Designing a nanobody against a Knr4/Smi1-like protein

The target is a Knr4/Smi1-like domain-containing protein from the Rhizobium/Agrobacterium group.

Target sequence: MALYGDLLQDARTASIMEKLTPVSAEHLAALEKQFEGIPADYVVFLQDLGAGAVGDDHYMLYGGLLTPGEIFDDTPPEFSDLLLFGDDFQGWSQAFDPASWSVVEIDSTDMSVRTIAPSFEAFIRGKVRELLQ

Starting nanobody, numbered sequentially along the chain: EVQLVESGGGQVETGGSLRLSCQASGSTSDLFLLAWFRQRPGKEREFVATIVVENGKTTYGSSVKGRFTISRDNAKSTVYLQMNSLKPEDTAVYYCYAMGYSSKSWGQGTQVTVSS

Modelled complex:
Amino acid sequence: MALYGDLLQDARTASIMEKLTPVSAEHLAALEKQFEGIPADYVVFLQDLGAGAVGDDHYMLYGGLLTPGEIFDDTPPEFSDLLLFGDDFQGWSQAFDPASWSVVEIDSTDMSVRTIAPSFEAFIRGKVRELLQ
Amino acid sequence: EVQLVESGGGQVETGGSLRLSCQASGSTSDLFLLAWFRQRPGKEREFVATIVVENGKTTYGSSVKGRFTISRDNAKSTVYLQMNSLKPEDTAVYYCYAMGYSSKSWGQGTQVTVSS
């Protein structure tokens, strides 16, 4: 079974994912070329499930990785390397720390950053569990 | 970078219709998805509708499905929200949203007020 096949087979989790649109092979190749070491579990998610809204109005998963300068007006230099992949519309953004490819969360109100998951798969499966409750 | 300008907001009676427009300019060739969001008084910003640039797939929030239609004019780089059967609870600031493969942008918003 493909890495995320279970999310599409269960009716409740499939409903959470129904607004996603798979990212094209062309754009995935460009993403992989631009970001050496990009985690396979993230790329496979974009390929097989896609980008867009997760749930009804809870989370937006981007079609690629954004830099902090493209999202925030003033970015502390120590966070300039973070690669953002989504946000919850409520001031919390999620990103990779490319030193470890762990998932961090950015609070836009004070620009604090904390590690919240060891991988994209762990993060996204946690998000799905939250939305099922 | 993409810049978004909304128009078409205003005041309308319950049961009426209104059409919002959003003109996109700048680096529009790298867009993945265009959307409308809204923020009702005292509420968090919420999803209304999306349209995928490449294939035209549309999605809608449950509270607007069947009443609102998102569409796009590729030649004009414009996205529309046709709002029919409007209710007082549709009163909100409506925001255009663009998500590219390496960028995202919000419009400034346009007010829609539905009077009873």

All structures and binding outcomes here come from computation, and none has been measured.

1. After M99W/K104F, is the binder predicted to hold the target more or less avidly? Far less avidly than the start. In the binder's CDR3, M99 rests against target M60 and Y62, while K104 hydrogen-bonds to target Y62 and forms a salt bridge with D87. The variant cannot be placed reliably. Phenylalanine cannot make those polar bonds and tryptophan may be too bulky, so either could be responsible.

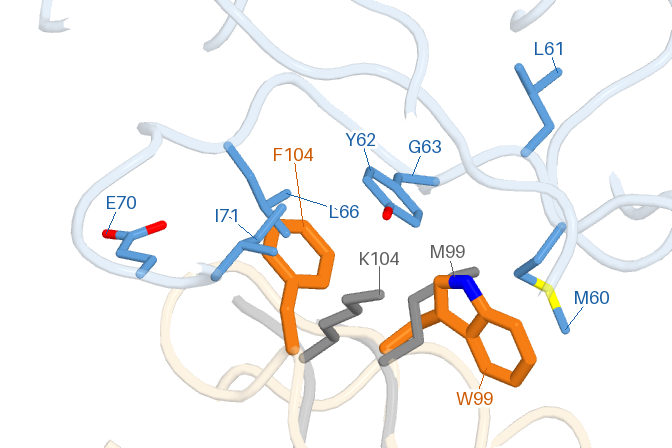
M99W/K104F overlaid on the earlier pose near target M60, Y62 and L66, with old side chains gray, new ones orange and target residues blue. In every panel, a dashed line is a polar contact in that particular model; the discussion ignores those that don't recur across predictions.

2. Is M99Y/S102P predicted to enhance affinity, reduce it or leave it alone? To reduce it greatly, with no dependable binding position. Binder S102 only brushes target L65, L66 and E70, but proline could distort CDR3. Another aromatic ring at 99 may also crowd target M60 and Y62.

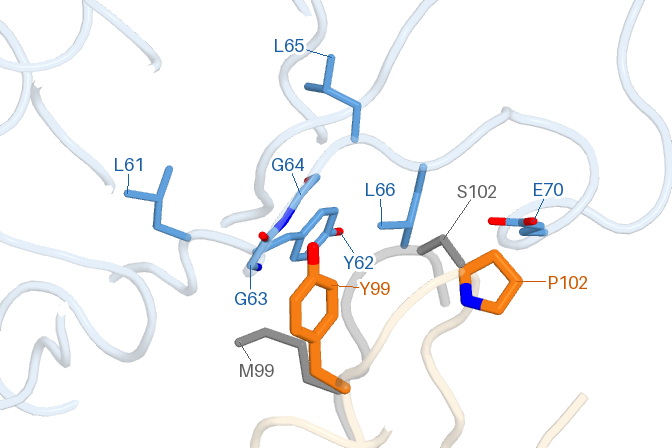
M99Y/S102P overlaid on the earlier pose near target Y62, L65 and L66.

3. Would E54D/Y101V disrupt predicted binding? Yes, severely, leaving the binder's placement uncertain. E54 in CDR2 hardly reaches target S24, whereas Y101 in CDR3 lies against target H27 and G63. Replacing that broad ring with a short, branched side chain seems the likelier cause.

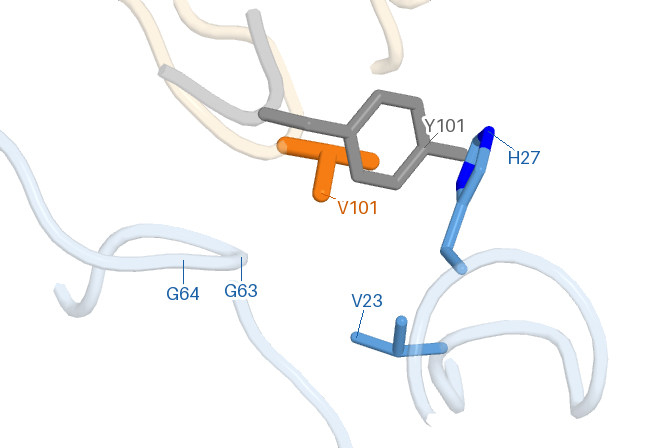
Y101V beside target V23, H27 and G63.

4. Suppose T58E/S102R is introduced: is binding predicted to drop? No, it is predicted to rise, and this becomes the best design so far. Binder position 58 in CDR2 makes no lasting contact with either side chain. R102 skims target Q34, L66 and E70, much as serine skimmed L65, L66 and E70. Attraction between arginine and E70 is conceivable, but the contacts do not explain the gain.

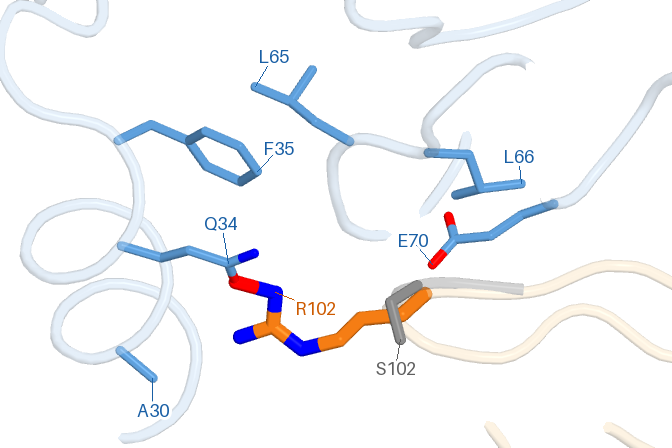
S102R near target Q34, L66 and E70.

5. What is the predicted binding outcome of L34E/K57R? A reduction from the best design so far. In CDR2, R57 keeps the lysine's hydrogen bonds to the backbone of target E18 and L20, and adds contact with K19 and a hydrogen bond to T21. Binder framework residue F37, however, loses target M60. Position 34 in CDR1 stays off the interface and usually faces a nanobody's core, so a charge there may cost more than the new contacts return.

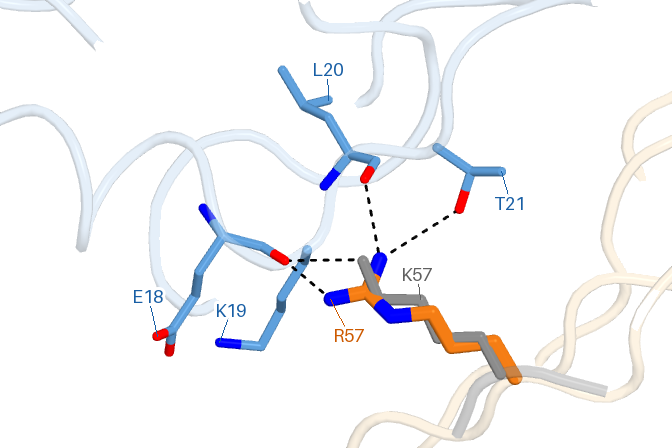
K57R alongside target E18, K19, L20 and T21.

6. With V52H/R102N, does the modelled binder hold on more or less avidly? Much less avidly. H52 in CDR2 meets target T21 as valine did, and N102 remains peripheral. Binder F32 gains target V23, but binder M99 and K104 lose target L61 and L66, respectively. The larger, more polar histidine may shift how the binder sits, though its effect is not isolated.

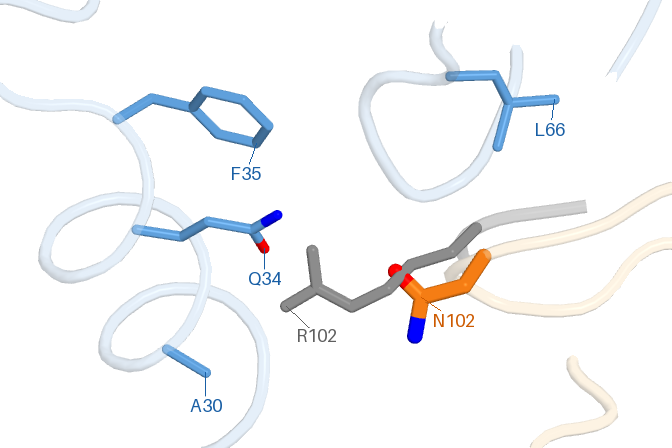
R102N near target Q34, F35 and L66.

7. Does Y97Q/Y101K count as affinity-enhancing, affinity-reducing or neutral in the model? Strongly affinity-reducing, and no trustworthy complex emerges. Both tyrosines belong to CDR3, with Y97 against target M60 and Y101 against target H27 and G63. Flexible polar side chains probably cover these surfaces poorly.

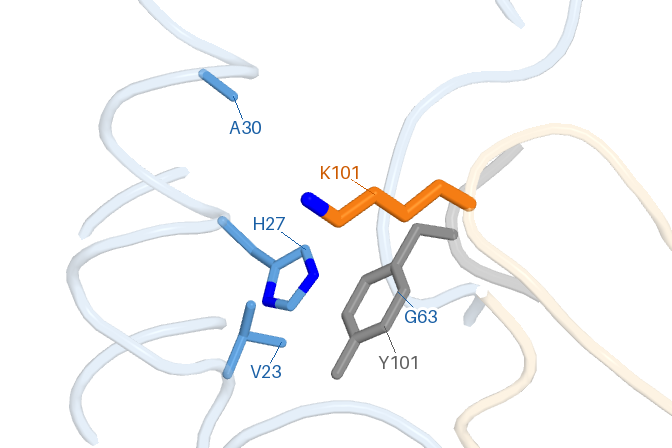
Y101K overlaid on the earlier pose near target V23, H27 and G63.

8. Would L33V/Y97H be expected to disrupt binding? Yes, badly, and the binder finds no settled position. L33 in CDR1 lightly touches target G52 and M60, and valine would have less reach. Histidine at 97 puts a more polar ring near the same hydrophobic methionine. Both mutations may erode the nonpolar surface facing it.

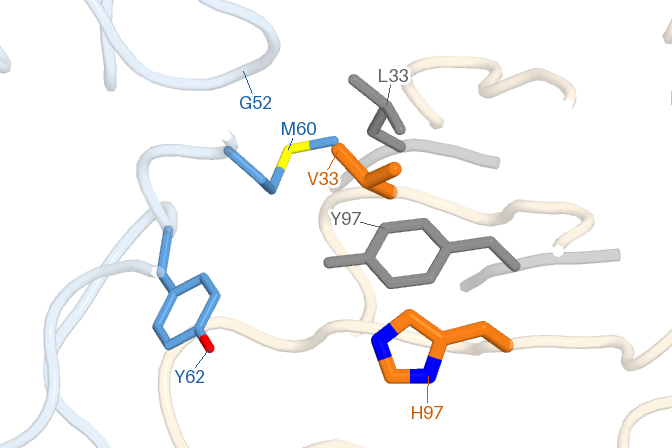
L33V/Y97H near target G52, M60 and Y62.

9. Assuming F32L/Y101H is made, is binding predicted to fall? Yes, steeply, with no reliable placement. F32 in CDR1 covers target T21 and A51, and Y101 covers target H27 and G63. Both replacements are smaller. Histidine keeps a ring at 101, but that is not enough in this pairing.

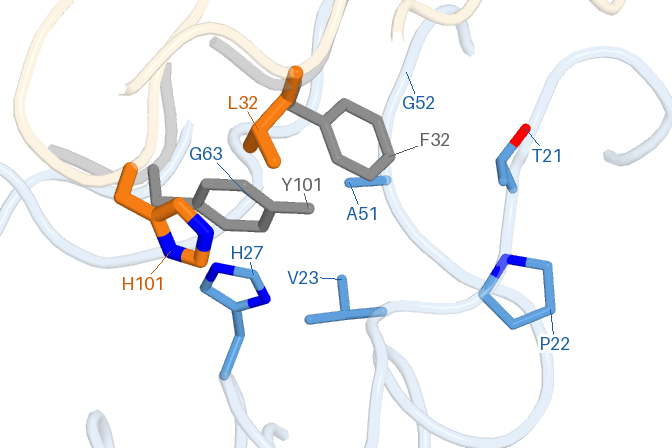
F32L/Y101H overlaid on the earlier pose near target T21, H27, A51 and G63.

10. What does M99L/R102S do to predicted binding? It improves it, giving a new best design so far, which retains T58E. Binder L99 keeps methionine's contacts with target M60 and Y62 but not L61, while the restored S102 brushes target L65, L66 and E70. Leucine is hydrophobic, compact and less flexible, which may suit this site, though the reversion could contribute. Arginine at 102 is evidently dispensable here.

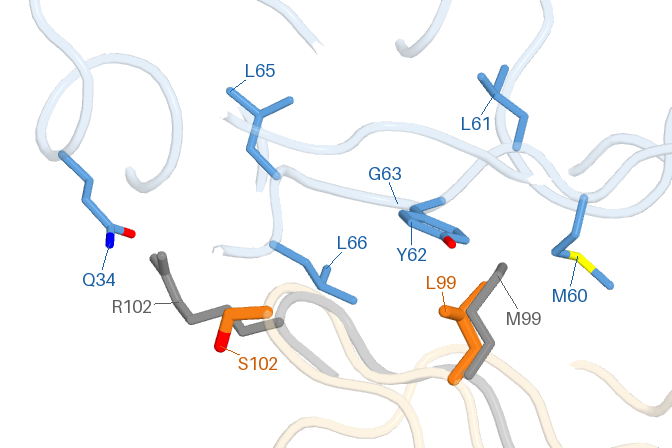
M99L/R102S near target M60, Y62, L65 and L66.

11. After D30I/Y97F, is predicted binding more or less avid? Less avid. Binder F97 keeps target M60 and adds F89, which binder W106 also picks up, while binder F47 loses target D57. Neither side chain at CDR1 position 30 contacts the target consistently. The contacts give no clear explanation, although an exposed isoleucine may be unfavorable.

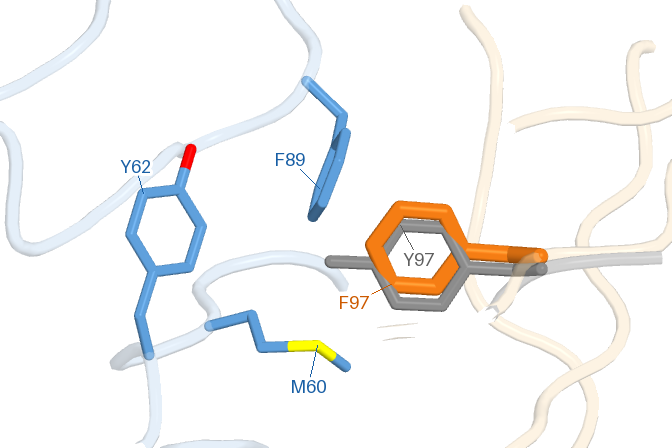
Y97F beside target M60, Y62 and F89.

12. How does the model class E54S/Y97M: enhancing, reducing or neutral for affinity? Enhancing, so both mutations join the best design so far. Binder S54 grazes target T21 instead of S24, and M97 gives up tyrosine's contact with target M60. Elsewhere, binder D30 gains a hydrogen bond to target H27, F32 reaches target G52 and F47 reaches target F89. Binder E44, T59 and K104 lose nonpolar contact with target Q90, K19 and Y62, respectively. Slimmer side chains may let the binder settle differently, and dropping a negative charge may help against this acidic target.

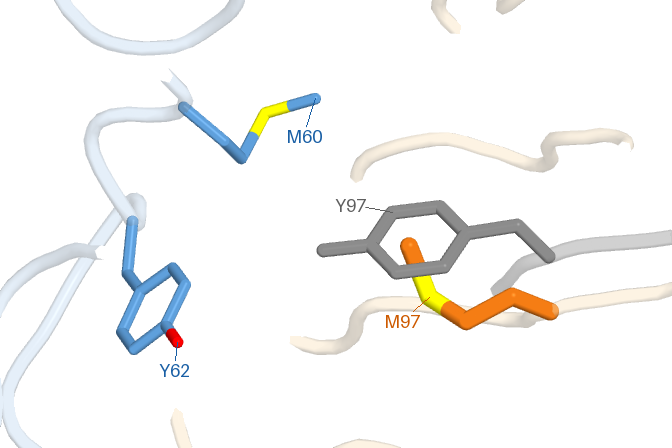
Y97M near target M60 and Y62.

13. Would F32L/E58Y upset binding in the model? Yes, drastically, and the complex becomes uncertain. Binder F32 now spans target T21, A51 and G52, and E58 has a backbone hydrogen bond to target K19. Tyrosine could in principle keep a backbone bond. With F32L in a second poor variant, suspicion falls on the lost phenylalanine, though it is never changed alone.

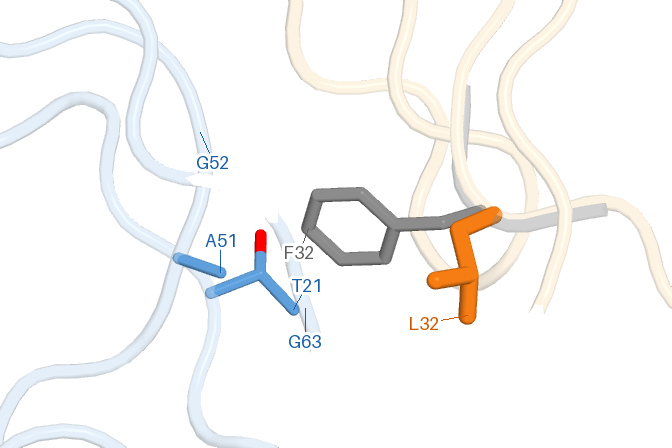
F32L overlaid on the earlier pose near target T21, A51 and G52.

14. If T59N/S102K is introduced, is binding expected to drop? Yes, it is expected to drop. Binder T59 in CDR2 sits against target A53 and D56, while asparagine leaves them for K19. Threonine's methyl-bearing branch may fit that spot better. K102 only skims target Q34, L66 and E70, with no salt bridge to offset the loss.

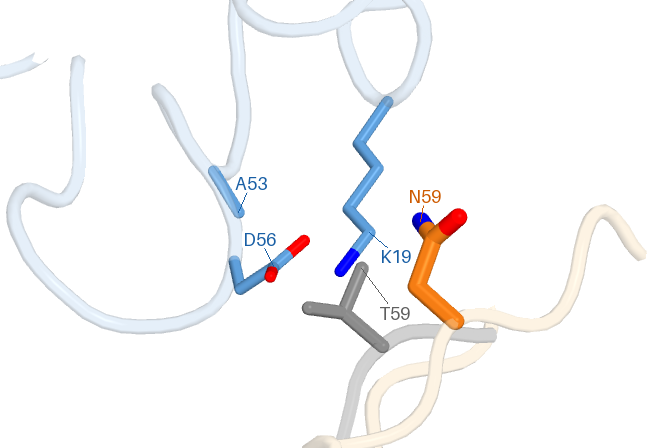
T59N among target K19, A53 and D56.

15. What binding outcome is predicted for V52G/S102A? A large reduction. Glycine removes the binder side chain that meets target T21, while A102 stays marginal beside target L66 and E70. Binder D30 loses its bond to target H27 and F32 loses target G52, although T59 gains target K19 and Y101 gains target V23. Valine probably helps seat the neighboring loops.

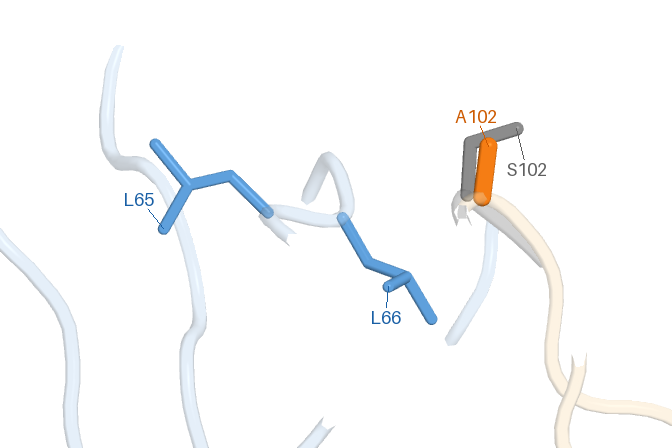
S102A near target L65 and L66.

The best design overall is variant 12, which carries E54S/T58E/Y97M/M99L and is predicted to bind far better than the start, with a confidently modelled interface.

Final sequence: EVQLVESGGGQVETGGSLRLSCQASGSTSDLFLLAWFRQRPGKEREFVATIVVSNGKETYGSSVKGRFTISRDNAKSTVYLQMNSLKPEDTAVYYCMALGYSSKSWGQGTQVTVSS

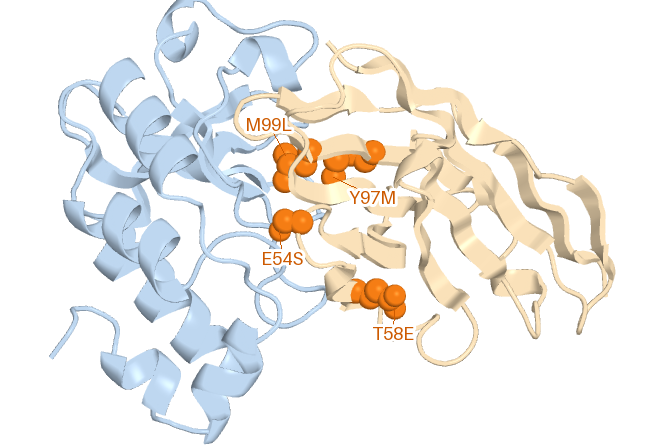
The final complex, with the target pale blue, the binder pale orange and the side chains that differ from the start as orange spheres.

What does this target want from a binder? Since the mutations come in pairs, each preference is an inference. The predictions favor large aromatic side chains at binder F32, over target T21, A51 and G52, and at Y101, over target H27 and G63. They favor medium-sized aliphatic ones at V52, against target T21, and at L33 and L99, against target M60, with L99 also meeting Y62. Framework F37 and F47 cover target F89.

Polar contacts surround these patches. The favored design keeps binder K104 bonded to target Y62 and D87, K57 to the backbone of target E18 and L20, D30 to target H27 and N55 to target T21. Binder K65 pairs with target D56, and T59 rests on target A53 and D56. Serine at 54, glutamate at 58 and methionine at 97 accompany the predicted gains, while position 102 is peripheral and serine suffices.

The predictions argue against replacing the rings at 32 and 101, aromatic bulk at 99, glycine or histidine at 52, glutamine or histidine at 97, a charge at 34 and proline at 102. They also show that added contacts alone need not mean stronger predicted binding.